# Designing a minibinder for the DUF3293 domain-containing protein of Leptospira ognonensis

Target sequence: MADIKSYYLATNYKVAVFTLPIRIGQIHPELEALLLSYGHTQWCYLTSWNPRSQWQELETNQSRNKELLSMIEETPSYKVFPGVGESPDGDWSEESFLILGMDEKAGYRLAVKFEQNAFVCGEKGSVAKLVMTELS

Starting binder: SEEFIEYMKRFGEEVKGMDAERAAEEFIKYVEPYQQFLEDTEGDPELQAKAKEEYDKVADMVEAKLKAAR

Predicted starting complex, target first:
């Protein structure tokens, strides 16, 4: 139980356009700047890879992320950046998205829809936080 | 320490005369000090709220400048 949450807390949430990863419990300078430039307050970091933390083939994971991205793009005001969630030692990675403009409730609904045990979100001026989902 | 709050207030006055690009470049330098302030004042939510108020005021000014420059 504590081990899986610890894994999420230790993860490097990389974004392709950033020089440093997003870290839970920190305010990210490049993310602050990005939020200001797009006029957004809230953000989420999501993937649909490996539902319920069960390993999937690369092709399946890529197909799932295409579906996730399609759903994100249904809201034109969201701004999306590609990313990769990565373990501290680099042994594990999941292609992901940073979504500006998405509030926690919207992120939660998508995380549950894609059977993700957790996701990351935050607000301008506040630390990144981990949200654990309740999957049925 | 209230030192961060004073620096943020002073920067807020300086930002009024900056162009958008300069204002944004200088503002993000305050993110690490702000985070350090929040860590140093973990047990004082009223003081953290004061700091956030000043941080947010300046962030809004910078955002407004960025919008106007588009």
């Amino acid at each position: 139980m504590a081990d899986i949450k610890s894994y999420y807390l230790a993860t490097n949430y990389k974004v392709a356009v950033f020089t440093l990863p997003i870290r839970i419990g920190q305010i990210h300078p490049e993310l602050e700047a990005l939020l200001l430039s797009y006029g957004h307050t809230q953000w989420c970091y999501l993937t649909s890879w490996n539902p319920r933390s069960q390993w999937q083939e690369l092709e399946t994971n890529q197909s799932r992320n295409k579906e996730l991205l399609s759903m994100i793009e249904e809201t034109p005001s969201y701004k999306v950046f590609p990313g990769v969630g990565e373990s501290p030692d680099g042994d594990w990675s999941e292609e992901s998205f940073l979504i500006l403009g998405m509030d926690e409730k919207a992120g939660y609904r998508l995380a549950v829809k894609f059977e993700q045990n957790a996701f990351v979100c935050g607000e301008k001026g506040s630390v990144a936080k981990l949200v654990m989902t309740e999957l049925s | 320490s209230e030192e961060f709050i004073e620096y943020m207030k002073r920067f807020g006055e300086e930002v009024k005369g900056m162009d958008a690009e300069r204002a944004a470049e200088e503002f993000i330098k305050y993110v690490e000090p702000y985070q350090q302030f929040l860590e140093d004042t973990e047990g004082d939510p009223e003081l953290q709220a004061k700091a956030k108020e000043e941080y947010d005021k300046v962030a809004d000014m910078v955002e407004a400048k960025l919008k106007a420059a588009r």

No binder here has been made or tested; all structures and binding effects are computed predictions.

## 1. What do Q35R, A59R and E63M do to the starting binder?

The modelled interaction gets much weaker. Originally, binder Q35 rests against target Q26 and hydrogen-bonds to the backbone of target I27, while binder A59 grazes target L36. Binder E63 meets target G39 and forms a salt bridge with target K124. The variant cannot be placed reliably, so its contacts are unknown, but methionine cannot keep that bridge, and arginine at 59 may be too bulky.

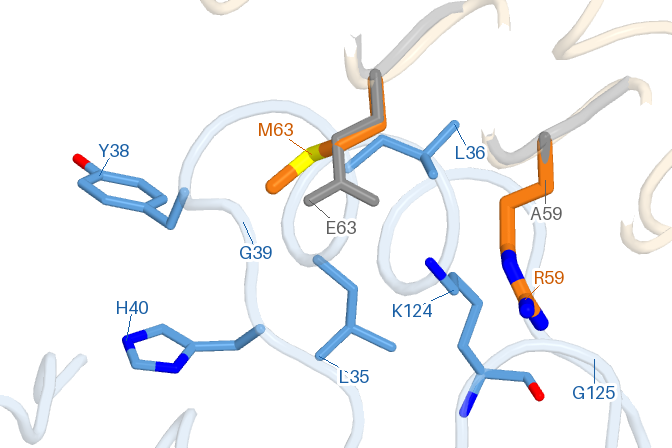
E63M and A59R are laid onto the earlier pose near target L36, G39 and K124, with old side chains gray, new ones orange and target residues blue. Dashes in these pictures mark polar contacts in a single prediction; the text follows the consensus of the predictions, so the two can differ.

## 2. How does a variant with L38V, K52E and Y55R fare?

It is predicted to diminish binding sharply. In the starting binder, L38 only brushes target I27, and K52 target K124 and S126. Binder Y55 does more, lying against target G125 and hydrogen-bonding to target E32. Arginine could in principle pair with that glutamate, yet no dependable complex emerges. Perhaps tyrosine's rigid ring matters for positioning the bond.

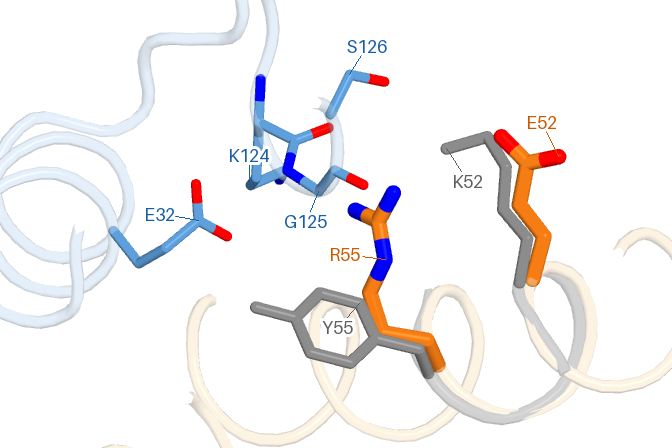
Y55R and K52E are overlaid on the earlier pose beside target E32, K124, G125 and S126.

## 3. What follows from V31T, L38R and E63A?

The predicted effect is strongly negative. Binder V31 normally nestles among target I27, P29 and E32, where threonine would bring a hydroxyl into largely nonpolar contact. L38R would add charge near target I27, and E63A removes the partner of target K124. With the variant's placement uncertain, any of these could be responsible.

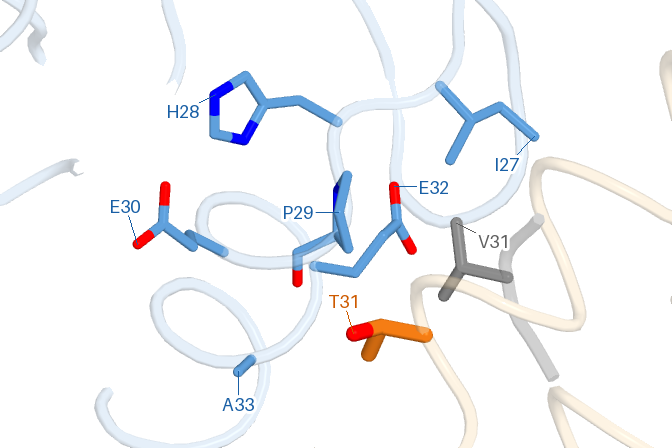
V31T is shown with target I27, P29 and E32.

## 4. What happens with Q35F, L38W and A59R?

Predicted binding falls steeply. Binder Q35 loses the amide suited to bonding with the backbone of target I27, while binder L38 and A59, in light contact with target I27 and L36 respectively, become much larger. Crowding is plausible, although there is no trustworthy bound structure to confirm it. A light contact need not mean spare room.

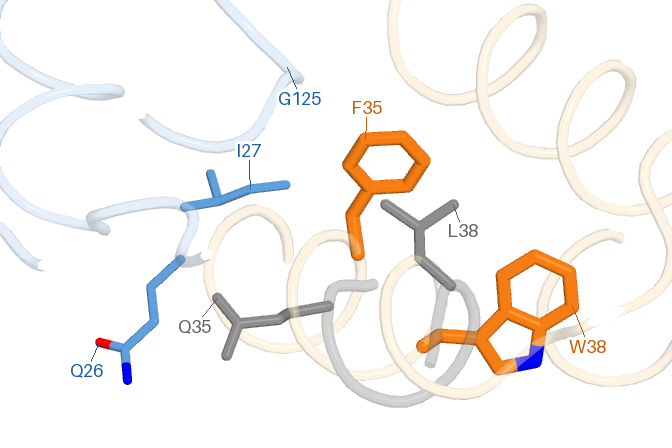
Q35F and L38W are superimposed on the earlier pose near target Q26, I27 and G125.

## 5. Where do Y34K, A59Q and D60E lead?

They lead to a far weaker modelled interaction, with no settled binding geometry. The ring of binder Y34 covers target I27, a job that charged, flexible lysine probably does poorly. A59Q adds polar bulk near target L36. D60E keeps the charge that pairs with target K124 but alters its reach. The starting binder is still the running best.

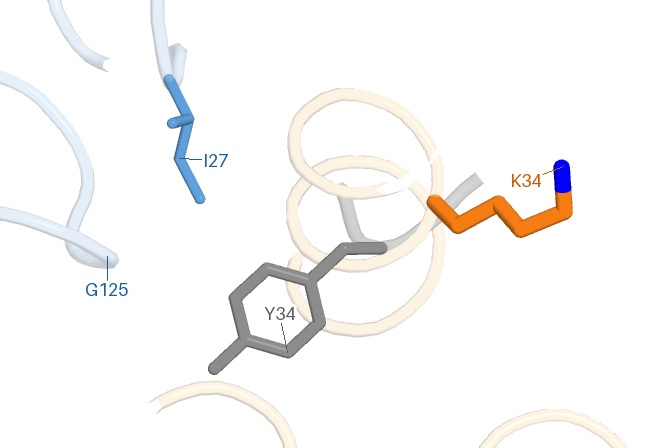
Y34K is laid onto the earlier pose beside target I27 and G125.

## 6. What is the effect of P33K and K50A?

Together they are predicted to boost binding greatly, and both enter the running best. Neither position holds a steady contact with the target, before or after. The gains appear elsewhere: binder F27 now lies against target E32 and A33, and binder E32 against target P29. Proline disrupts helical hydrogen bonding, so replacing it may let helix 2 sit better, but its share cannot be separated from that of K50A in helix 3.

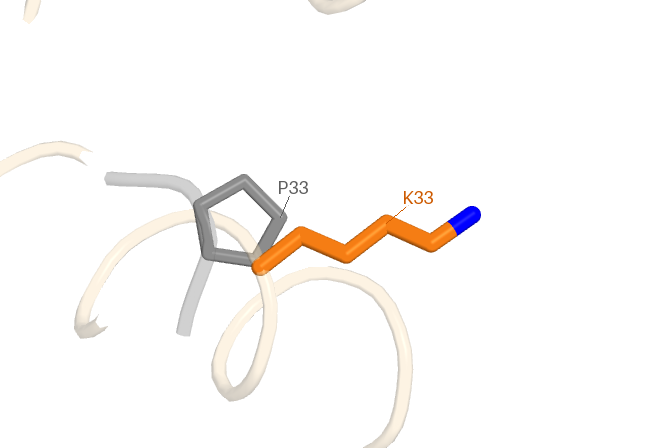
P33K is shown with no target residue near enough to draw.

## 7. How do A24V, K52R and M61L compare with the running best?

The modelled interaction gets stronger, and all three are carried forward. Binder K52 rests against target G125; R52 keeps that contact and adds hydrogen bonds to target S126 and the backbone of target K124 and G125. Arginine's broad, donor-rich tip seems well suited to this loop.

Binder V24 newly grazes target A33, while position 61 stays off the interface. The gain belongs to the whole set, and comes although binder V31 and Q35 lose packing against target I27 and binder D60 loses its salt bridge to target K124.

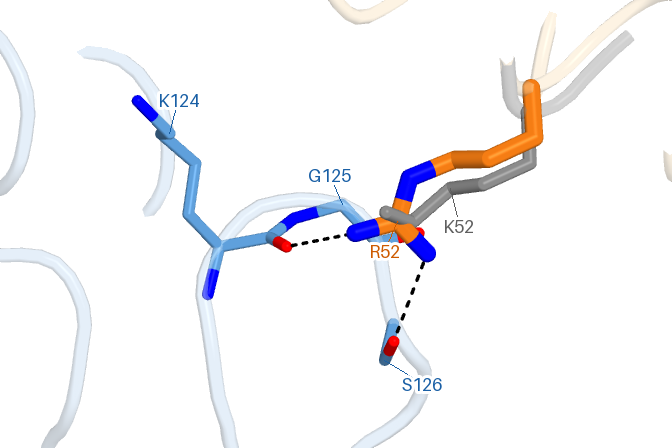
K52R is shown beside target K124, G125 and S126.

## 8. What comes of I28V, Y34E and Q35R?

The predicted effect is large and negative, and the variant finds no reliable position. In the running best, I28 sits against target P29 and A33, Y34 against target I27, and Q35 bonds to that isoleucine's backbone. Trimming the first and charging the other two probably spoils the fit of helix 2 along this largely nonpolar strip.

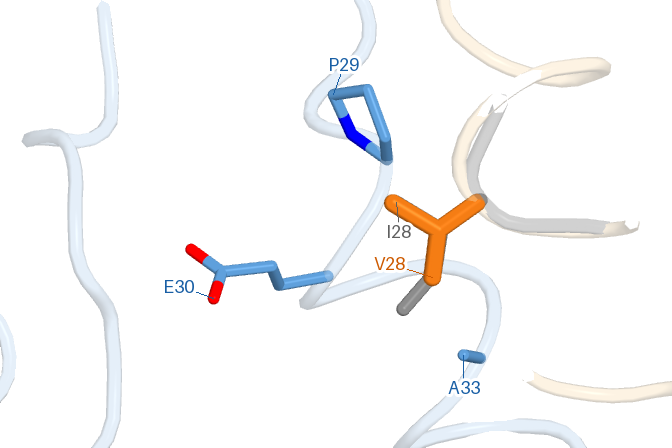
I28V is overlaid on the earlier pose near target P29, E30 and A33.

## 9. How does the binder respond to I28V, R52K and D60N?

Its modelled interaction becomes much weaker. Binder V28 only skims target P29 and A33, where isoleucine fits snugly. Binder K52 still meets target G125 but lacks arginine's hydrogen bonds to the loop. Position 60 brushes target K124 either way, which points to the other two mutations as likelier causes. Even conservative changes can be costly.

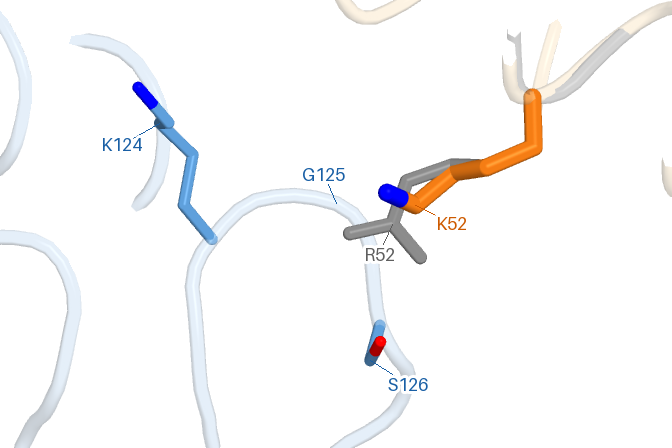
R52K appears with target K124, G125 and S126.

## 10. What do L38F, Y55H and E63D bring?

They bring a large drop in predicted binding. In the running best, L38 presses against target I27, Y55 bonds to target E32, and E63 lies on target L36 while pairing with target K124. Histidine and aspartate may be too short to reach these partners, and phenylalanine may fit poorly, though the new arrangement is too uncertain to tell.

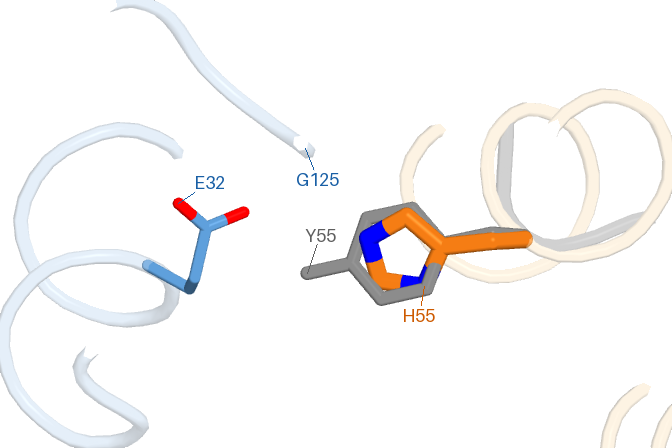
Y55H is superimposed on the earlier pose beside target E32 and G125.

## 11. What changes with F27M, I28A and E32L?

This variant is predicted to diminish binding greatly. Binder F27 spans target E32, A33 and L36, whereas M27 retains only L36. Binder A28 loses target A33 and scarcely reaches target P29. Binder L32 keeps the contact with target P29, and binder V31 regains target I27, but this apparently cannot offset the thinner cover over the target helix.

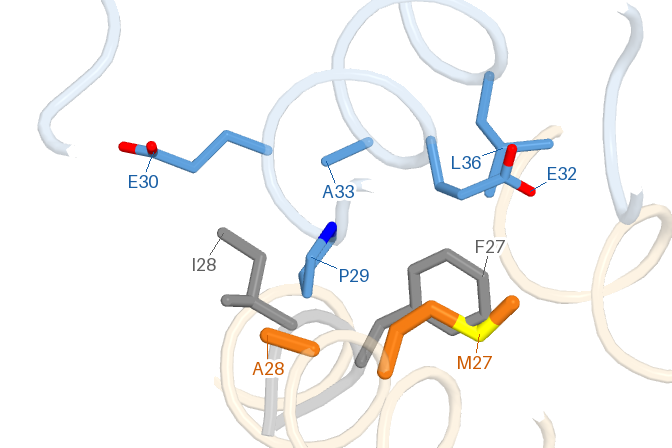
F27M and I28A are shown with target P29, E32, A33 and L36.

## 12. How do Y34E and L38K turn out?

The modelled interaction weakens substantially. Binder Y34 and L38 both lie against target I27, but their charged replacements only graze it, with K38 also brushing target V127. Although binder Q35 recovers packing against target I27, the result suggests that this isoleucine prefers hydrophobic neighbours.

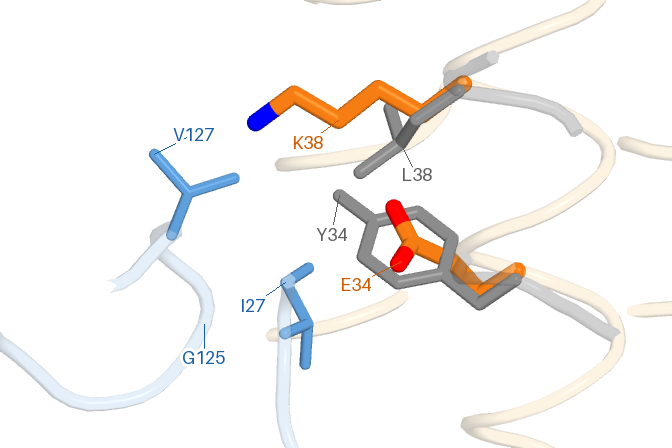
L38K and Y34E appear beside target I27, G125 and V127.

## 13. What results from I28H, L38V and R52H?

The predicted effect is heavily negative, and no credible bound arrangement remains. I28H puts a polar ring where isoleucine fits target P29 and A33, and L38V shortens a contact with target I27. Histidine at binder position 52 probably cannot reproduce arginine's bonds to target K124, G125 and S126.

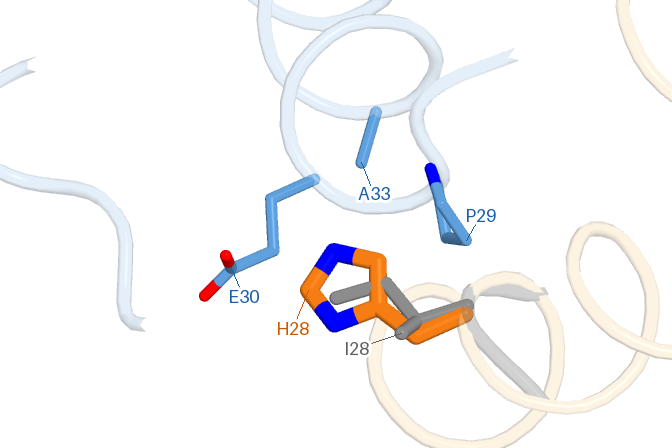
I28H is laid onto the earlier pose near target P29, E30 and A33.

## 14. What do V24P and E32Y do?

Predicted binding is essentially unchanged, so neither is kept. Binder P24 grazes target A33 just as valine does. Binder Y32 keeps the contact with target P29 and also reaches target L20, while binder Q35 slips off target Q26. The gain and loss may cancel.

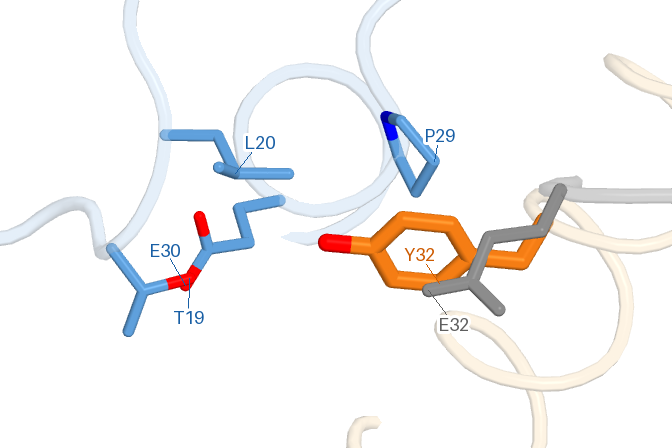
E32Y is shown with target T19, L20, P29 and E30.

## 15. How does a variant with M8Q, E39Q and R70Q compare?

The predicted effect is positive, and it becomes the running best. Binder positions 8 and 39 have no lasting target contact in either form. Binder R70 hydrogen-bonds to the backbone of target S37, whereas Q70 merely brushes that residue. Binder Q35 gains packing against target I27, but the contacts do not clearly explain the improvement.

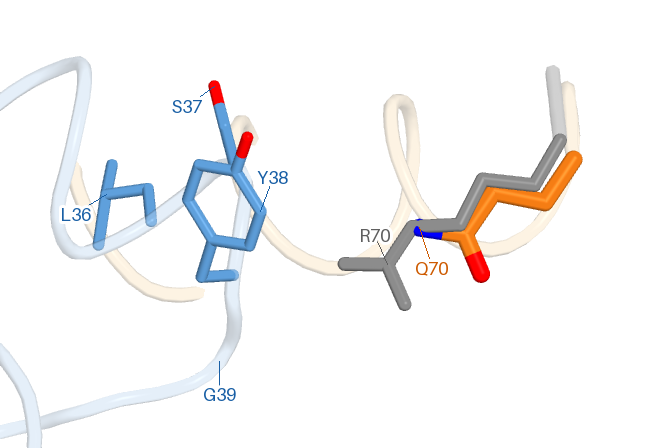
R70Q appears near target L36, S37, Y38 and G39.

## 16. What follows from R52L, V62Q and E63G?

The modelled interaction gets far weaker, leaving the binder's placement unresolved. Leucine cannot make the hydrogen bonds of binder R52 to the target loop. V62Q makes a contact with target L36 more polar. E63G removes a side chain that meets both target L36 and K124, and glycine may also destabilize helix 3.

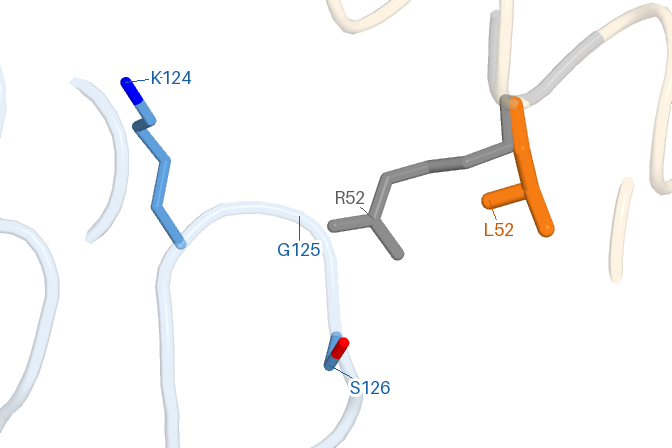
R52L is overlaid on the earlier pose beside target K124, G125 and S126.

## 17. What happens with F27M and A59M?

The pair is predicted to diminish binding markedly. Binder M27 keeps target E32 and A33 but loses target L36, which binder position 59 touches as either alanine or methionine. As in variant 11, methionine covers only part of phenylalanine's footprint. That may explain the loss, though extra bulk at 59 could contribute.

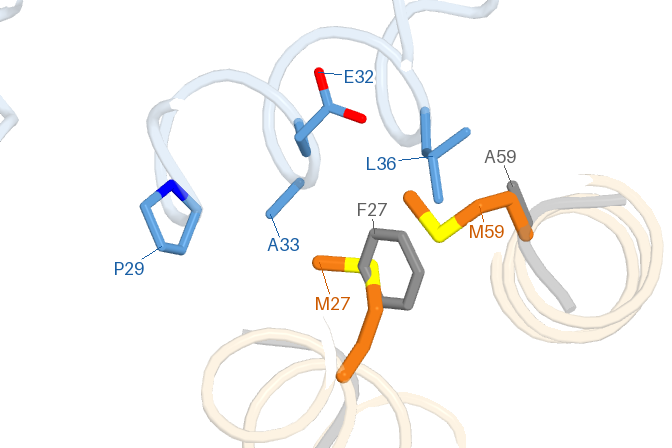
F27M and A59M are shown with target P29, E32, A33 and L36.

## The best design and what the target favors

Variant 15 is best overall, with a much stronger modelled interaction than the start and a confidently predicted interface. It carries M8Q, A24V, P33K, E39Q, K50A, K52R, M61L and R70Q.

Final binder: SEEFIEYQKRFGEEVKGMDAERAVEEFIKYVEKYQQFLQDTEGDPELQAAAREEYDKVADLVEAKLKAAQ

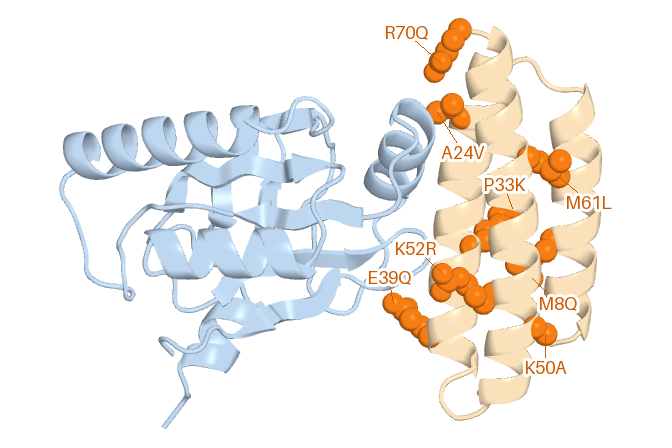
The final complex shows the target in pale blue and the binder in pale orange, with side chains changed from the start as orange spheres.

Every variant combines mutations, so preferences at single positions are inferences. On binder helix 2, the predictions favor broad nonpolar cover: aromatic F27 across target E32, A33 and L36, branched I28 and V31 around target P29, and Y34 with nearby L38 at target I27. Neutral, polar Q35 supplies the binder's bond to the backbone there.

On binder helix 3, they favor arginine at 52 for the target's K124 to S126 loop, tyrosine at 55 for target E32, and glutamate at 63 for target K124. The binder's small A59 and hydrophobic V62 and L66 gather around target L36. Residues off the interface also seem to count, as the large predicted gain from P33K with K50A shows.

The predictions argue against placing charges beside target I27, enlarging binder position 59, shortening binder positions 28, 52, 55 or 63, and trading the ring of binder F27 for a flexible chain.